User: The target is the protein ApaG: MYRALTRDIEVVVEPFYLEEQSDPEDDRYVWGYRIVISNNSGVAVRLVNRYWNITDQNGQVDEVTGPGVVGEQPRLSPGDTYEYSSGCPLDTPSGLMFGHYQMETDEGELFDVDIPAFSLDSPGLLRVLN
The starting minibinder, 64 residues long, is: RKRTLSEYIQLMDRLAKLYRKASPEEKPKIKAEMYRIIAEMRRDGFLRWANFFDSEVRSELMQF

Computed backbone of the complex, before any changes:
């Protein structure tokens, strides 16, 4: 479980490997991730845009930007939480994701909320330590 | 004229939102458009993402 805090807005990420959607013999690896966004600040914010950096274990990078998350631009009043899940495909058994959400206050101020960097790990990556 | 990966993902996000709000009569048309976008992604070389979207659309999870 991974956590970041920006201006009292908390982002928690739980990644999980999707074995049924993966096929390692065909270099196909799929993860889901669950994200919980908590507005612990005193001002309401709306999630307007997202940015993701997705890097595989060979250093190949996909950058994804777009409005909202899962087709929504949720508004979070003070004390609200918003939860969603999504997925990420890689050609390698491991990788890394990080990014940010662009938030907007009711007064029109825009600012970025960090998404914590998290690793994407698949079964069978366990190393034997002697 | 060639779409970027971000533009394809944004299109699929928008179609998924429309699909979730659509009537049963409208859903097949939206799903057909999703498959058309997926085919275009494959032609443009975004195979990993196209395969991911194909799986999500077939299962009707559409969490992307």
């Amino acid at each position: 479980m991974y956590r970041a805090l920006t201006r009292d807005i908390e982002v928690v990420v739980e990644p999980f490997y999707l074995e049924e959607q993966s096929d390692p013999e065909d270099d196909r690896y799929v993860w889901g991730y669950r994200i919980v966004i908590s507005n612990n600040s005193g001002v309401a914010v709306r999630l307007v845009n997202r940015y993701w950096n997705i890097t595989d274990q060979n250093g190949q990078v996909d950058e994804v930007t777009g409005p909202g998350v899962v087709g929504e631009q949720p508004r979070l009043s003070p004390g609200d939480t918003y939860e969603y899940s999504s997925g990420c495909p890689l050609d390698t058994p491991s990788g890394l994701m990080f990014g940010h959400y662009q938030m907007e206050t009711d007064e029109g101020e825009l600012f970025d909320v960090d998404i914590p960097a998290f690793s994407l790990d698949s079964p069978g990556l366990l190393r034997v330590l002697n | 004229r060639k779409r970027t990966l971000s533009e394809y993902i944004q299109l699929m996000d928008r179609l998924a939102k429309l699909y979730r709000k659509a009537s049963p009569e409208e859903k097949p048309k939206i799903k057909a458009e999703m498959y058309r976008i997926i085919a275009e992604m494959r032609r443009d070389g975004f195979l990993r993402w196209a395969n991911f979207f194909d799986s999500e659309v077939r299962s009707e999870l559409m969490q992307f």
Where does it sit?

Reply: The binder's first and third helices lie against strands and loops of ApaG. The target offers nonpolar residues such as Val30, Ile54, Val64 and Pro89, alongside charged Arg50, Asp62 and Asp91. Every structure and effect on binding discussed here is computed, not measured.

User: The starting design is our reference until a trial improves on it. In helix 3, binder Arg48 forms salt bridges with target Asp62 and Asp91, hydrogen-bonds to the Pro89 backbone and rests against Leu90. Does arginine 48 to proline give better affinity?

Reply: No, predicted affinity is far poorer. The variant cannot be placed reliably on the target. Proline probably costs both salt bridges and may also distort the helix.

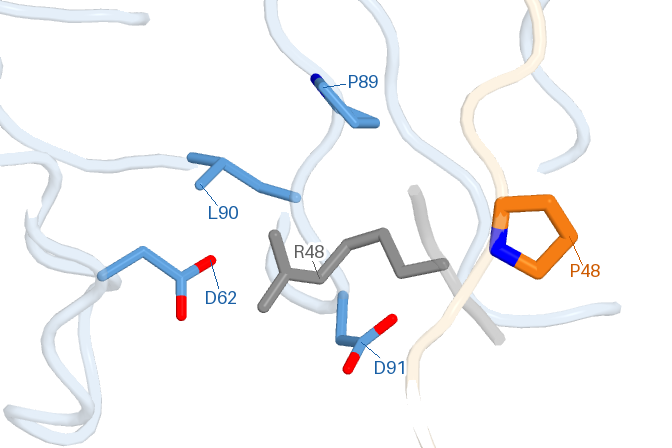
Arginine 48 to proline overlaid on the reference pose, with the old side chain gray, the new one orange, and target Asp62, Pro89, Leu90 and Asp91 blue. These views use one predicted model apiece and draw its polar contacts as dashes; the text follows the consensus of the predictions, so the two can differ.

User: In helix 1, binder Asp13 pairs with target Arg50. Does aspartate 13 to arginine damage the interface?

Reply: Yes, binding is predicted to suffer greatly, and no dependable binding arrangement emerges. Reversing the charge likely turns attraction to target Arg50 into repulsion.

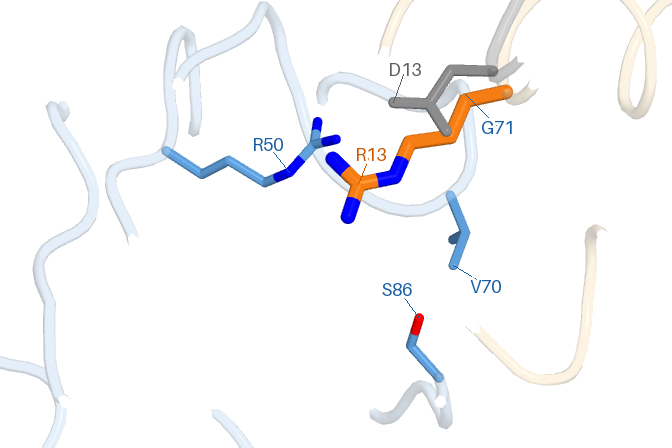
Aspartate 13 to arginine overlaid on the reference pose, near target Arg50, Val70, Gly71 and Ser86.

User: Binder Phe52, in helix 3, lies against target Val30, Gly87 and Pro89. Gain, loss or no change from phenylalanine 52 to tryptophan?

Reply: Essentially no predicted change, so Phe52 stays. Tryptophan covers the same residues, though binder Lys17 eases away from target Gly71. This nonpolar patch seems to accept a larger ring without rewarding it.

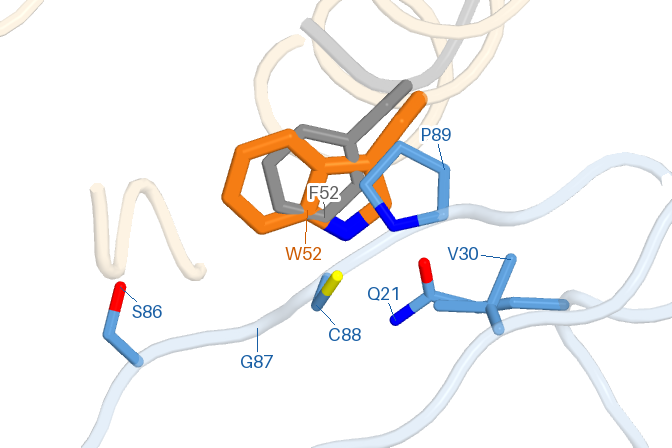
Phenylalanine 52 to tryptophan beside target Val30, Gly87 and Pro89.

User: Binder Glu56, in helix 3, only grazes target Gln21. Would you expect glutamate 56 to asparagine to destabilise the complex?

Reply: No, the complex is predicted to be stabilised, and Asn56 joins the reference. It hydrogen-bonds to target Gln21, which may suit the shorter, neutral amide. The gain comes despite binder Gln10 losing contact with target Thr65 and Gly66.

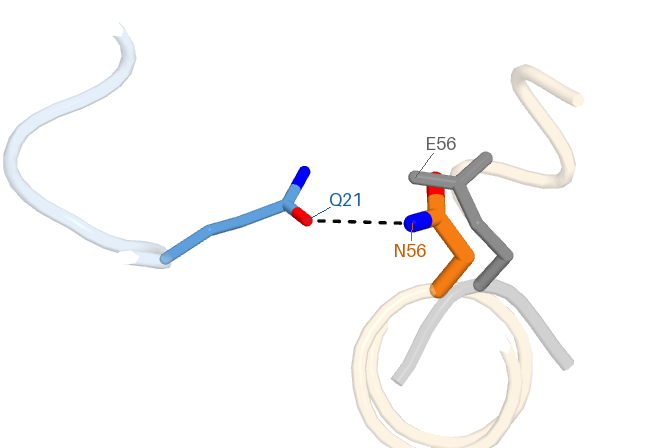
Glutamate 56 to asparagine beside target Gln21.

User: Binder Leu5, in helix 1, rests against target Asp62. How does leucine 5 to aspartate affect the favourability of binding?

Reply: It goes down sharply in the prediction. The new carboxylate sits close to target Asp62, and the like charges probably repel. The salt bridges from binder Lys17 to target Glu72 and from binder Arg48 to target Asp91 also disappear.

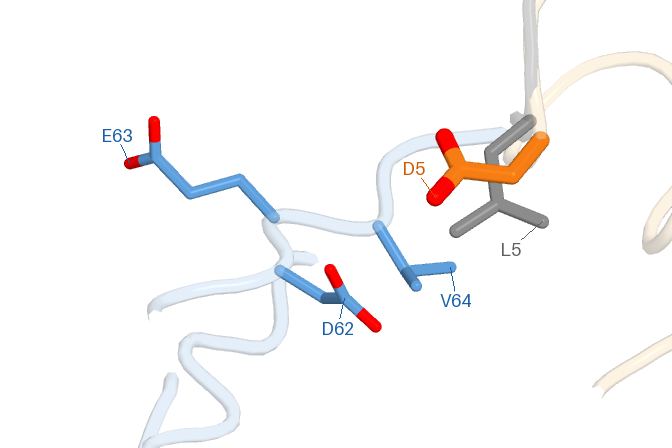
Leucine 5 to aspartate near target Asp62, Glu63 and Val64.

User: Back to binder Arg48, which bridges target Asp62 and Asp91. Does arginine 48 to isoleucine give better affinity than the reference?

Reply: No, computed affinity is much poorer, and the binder's placement becomes uncertain. Isoleucine fits a helix more readily than proline, so the shared problem is probably the loss of arginine's charge and reach.

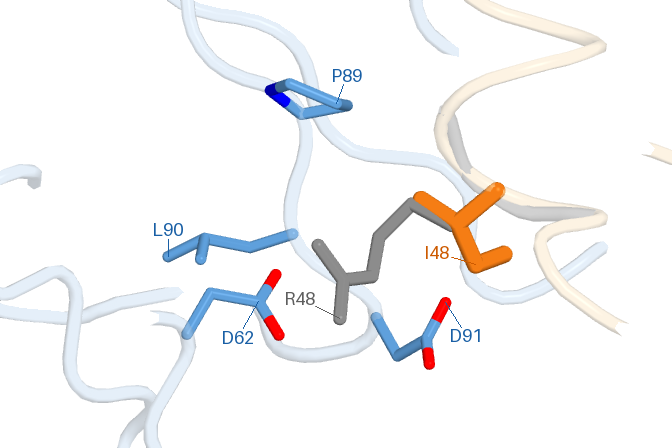
Arginine 48 to isoleucine overlaid on the reference pose, near target Asp62, Pro89, Leu90 and Asp91.

User: In helix 3, binder Asn51 touches target Arg28 and binder Ser55 brushes target Gln21. In the binder's tail, Gln63 skims target Ser86 and Gly87. Do asparagine 51 to aspartate, serine 55 to proline and glutamine 63 to asparagine together damage the interface?

Reply: Yes, predicted binding suffers badly. Asp51 gains a salt bridge to target Arg28, but Pro55 and Asn63 make no lasting contact, the binder shifts, and its Asn56 loses the bond to target Gln21. Proline within a helix is a plausible cause, though this trial cannot separate the mutations.

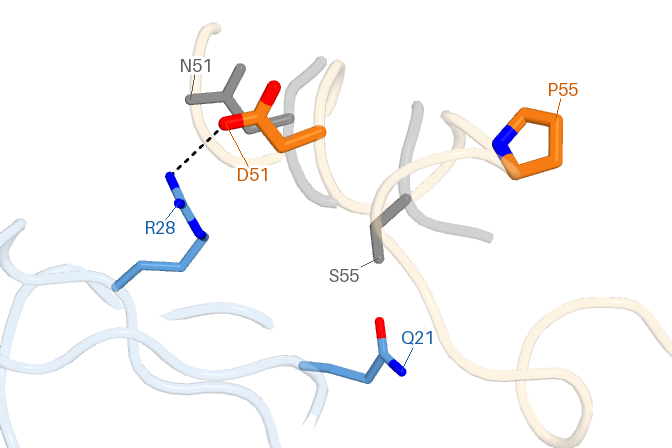
Asparagine 51 to aspartate and serine 55 to proline, with target Gln21 and Arg28.

User: Binder Arg48 still pairs with target Asp62 and Asp91. Gain, loss or no change from arginine 48 to proline, now with Asn56 present?

Reply: A large predicted loss, again with no trustworthy placement. Binder Asn56 apparently cannot make up for the missing arginine.

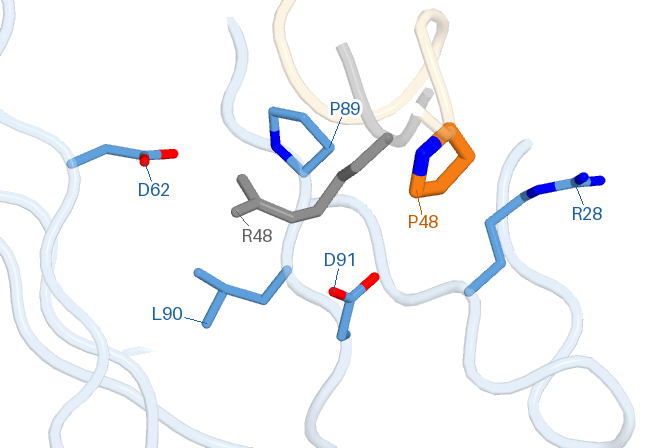
Arginine 48 to proline overlaid on the reference pose, near target Arg28, Asp62, Pro89 and Asp91.

User: Binder Ser55 makes only glancing contact with target Gln21. Would you expect serine 55 to aspartate to destabilise the complex?

Reply: No, the modelled complex is greatly stabilised, and Asp55 enters the reference. It still only brushes target Gln21, while distant binder Ser6 gains a hydrogen bond to the backbone of target Glu63. These contacts do not readily explain so large a gain.

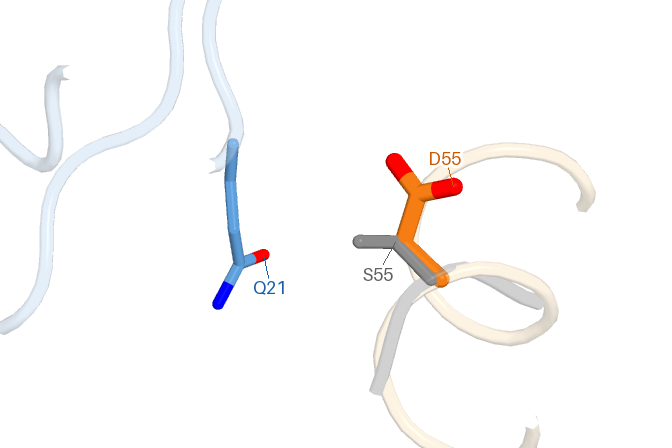
Serine 55 to aspartate beside target Gln21.

User: Binder Ser59, in helix 3, has no consistent contact with the target. How does serine 59 to alanine affect the favourability of binding?

Reply: It is predicted to fall steeply. Alanine makes no consistent contact either, yet the binder shifts and its Lys17 loses both a hydrogen bond to target Gly71 and a salt bridge to target Glu72. Why this small mutation moves the binder is unclear.

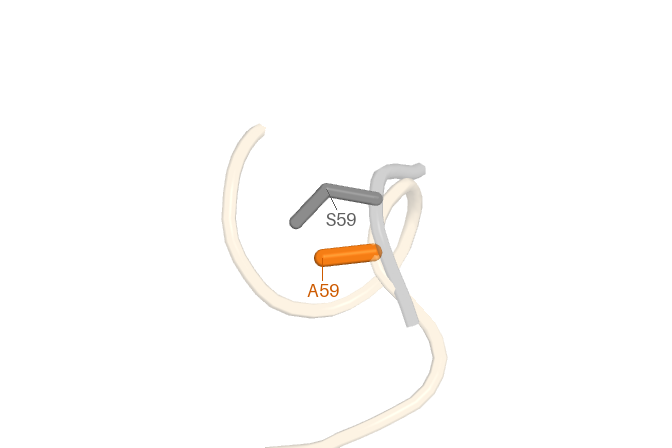
Serine 59 to alanine, with the old binder overlaid on the new pose and no target residue close enough to draw.

User: Binder Arg14 and Leu18, in helix 1, have no regular target partner, and Leu61, in the tail, grazes target Gln21. Do arginine 14 to alanine, leucine 18 to glutamine and leucine 61 to arginine together give better affinity?

Reply: Yes, predicted affinity is better, and all three pass into the reference. Arg61 settles against target Gln21, while Ala14 and Gln18 remain without partners. The closer contact may help, but no single mutation can take the credit.

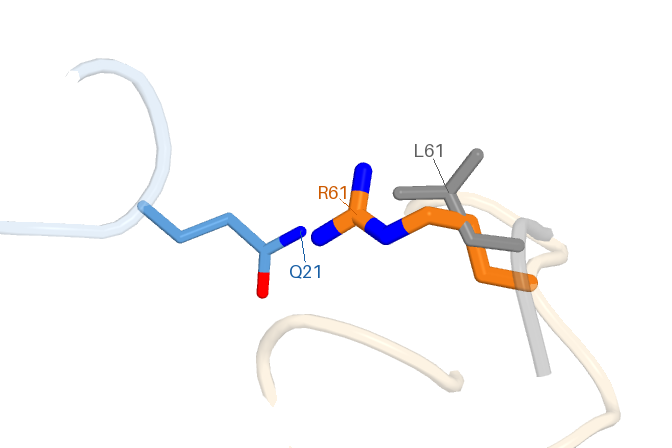
Leucine 61 to arginine beside target Gln21.

User: Binder Asp55 just reaches target Gln21. Does aspartate 55 to glutamate damage the interface?

Reply: No, binding is expected to hold, and the reference keeps Asp55. The longer glutamate lies more fully against target Gln21 without a clear benefit. Their shared negative charge may matter more than that contact.

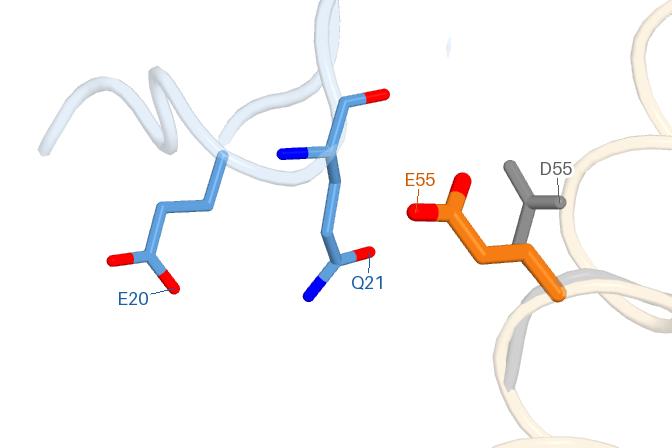
Aspartate 55 to glutamate near target Glu20 and Gln21.

User: In helix 1, binder Ser6 hydrogen-bonds to the backbone of target Thr65, and binder Lys17 engages target Gly71 and Glu72. Binder Phe52 covers target Val30, Gly87 and Pro89. Gain, loss or no change from combining serine 6 to proline, lysine 17 to arginine and phenylalanine 52 to leucine?

Reply: A large predicted loss, with the placement too uncertain to assign contacts. Proline removes a hydroxyl and may strain the helix, leucine offers less surface, and arginine reshapes the charged tip. Any of these could contribute.

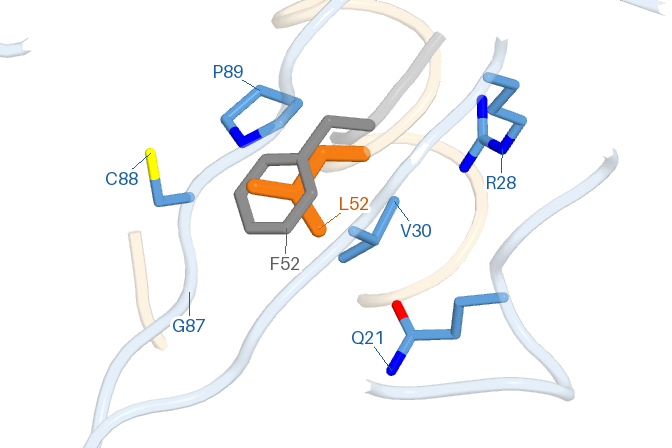
Phenylalanine 52 to leucine near target Val30, Gly87 and Pro89.

User: Binder Asp13 pairs with target Arg50 and now touches target Val70. Would you expect aspartate 13 to glutamate to destabilise the complex?

Reply: No, predicted stability is about the same, so Asp13 stays. Glutamate keeps the salt bridge but not the Val70 contact. Binder Gln10 regains target Thr65 and Gly66, while binder Phe64 loses a backbone hydrogen bond to target Gly87. Given the earlier arginine result, charge seems more important here than length.

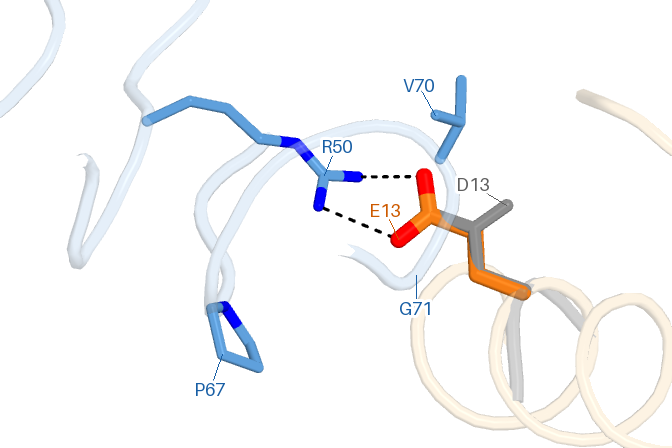
Aspartate 13 to glutamate near target Arg50, Pro67, Val70 and Gly71.

User: Binder Asp13 meets target Arg50 and Val70, binder Phe52 covers the patch around target Val30, and binder Arg61 leans on target Gln21. How do aspartate 13 to isoleucine, phenylalanine 52 to methionine and arginine 61 to proline together affect the favourability of binding?

Reply: It goes down in the prediction. Ile13 touches target Val70 but forfeits the salt bridge, Met52 covers the old patch plus target Cys88, and Pro61 has no stable partner. Among other rearrangements, binder Arg48 loses its hydrogen bond to target Pro89, while binder Asn56 gains one to target Gln21. The losses presumably outweigh the gains, but each mutation's share is unknown.

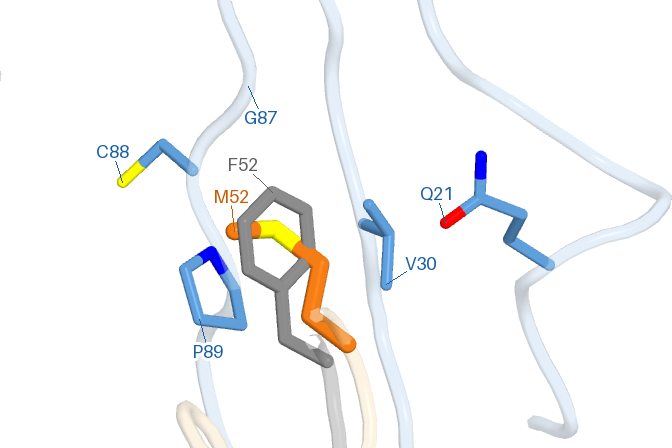
Phenylalanine 52 to methionine near target Val30, Gly87, Cys88 and Pro89.

User: With binder Arg61 lying against target Gln21, does arginine 61 to proline alone give better affinity than the reference?

Reply: No, predicted affinity is far poorer. Proline gives up that contact, binder Gln63 lets go of target Val70 and Ser85, and binder Lys17 no longer nestles against target Glu72. Proline's rigidity may misdirect the tail. The preceding combination fares less badly, so its other mutations may partly compensate.

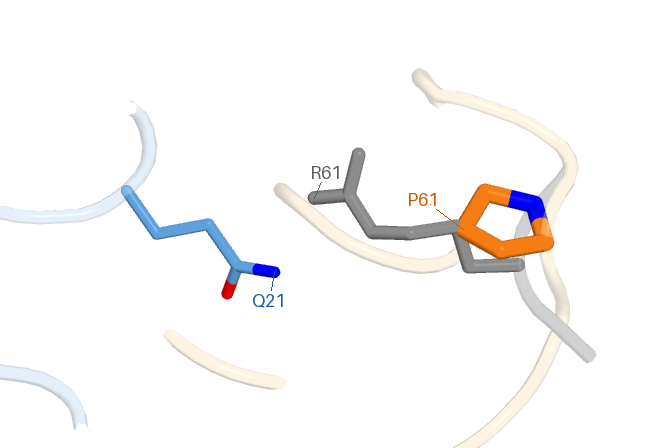
Arginine 61 to proline beside target Gln21.

User: Binder Gln63 touches target Val70 and hydrogen-bonds to the backbone of target Ser85. Does glutamine 63 to asparagine damage the interface?

Reply: No, binding is predicted to hold, and Gln63 stays. The shorter amide loses target Val70 but keeps the hydrogen bond, which may be the more useful contact. This also hints that the earlier loss involving Asn63 owes more to its companion mutations.

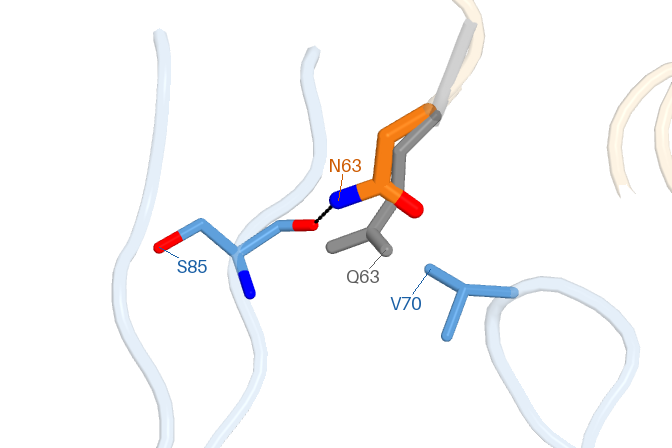
Glutamine 63 to asparagine near target Val70 and Ser85.

User: Which design is best overall?

Reply: The one combining arginine 14 to alanine, leucine 18 to glutamine, serine 55 to aspartate, glutamate 56 to asparagine and leucine 61 to arginine. It is predicted to bind far better than the start, with a confidently modelled interface.

Its sequence is: RKRTLSEYIQLMDALAKQYRKASPEEKPKIKAEMYRIIAEMRRDGFLRWANFFDDNVRSERMQF

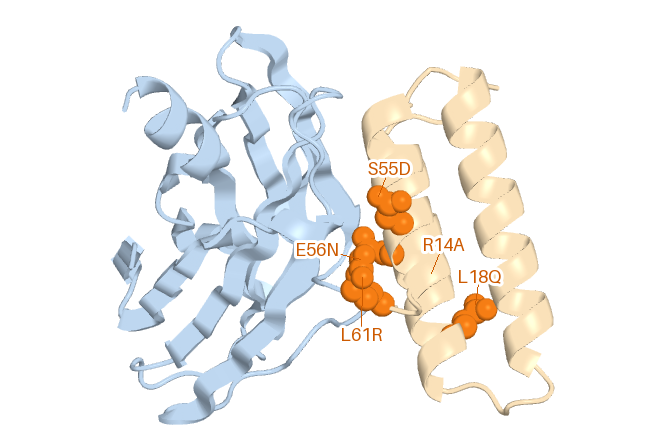
The final complex, with the target pale blue, the binder pale orange and side chains that differ from the start as orange spheres.

User: What does this target want from a binder?

Reply: The predictions favour complementary charges around a nonpolar centre. Binder position 48 wants arginine for target Asp62 and Asp91, and position 13 wants either acidic residue for target Arg50. Phenylalanine or tryptophan at binder position 52 suits target Val30, Gly87 and Pro89. Binder Ser6, Ile9, Lys17 and Trp49 also form the interface, though none is tested alone.

Near target Gln21, the predictions favour a binder with an acidic residue at 55, asparagine at 56 and, less certainly, arginine at 61. Either amide at 63 reaches the backbone of target Ser85.

They argue against replacing binder Arg48, reversing the charge at 13, placing aspartate at 5 or putting proline at 61, and prolines within the helices are suspect. They also favour serine over alanine at 59, even though neither has a lasting contact with the target.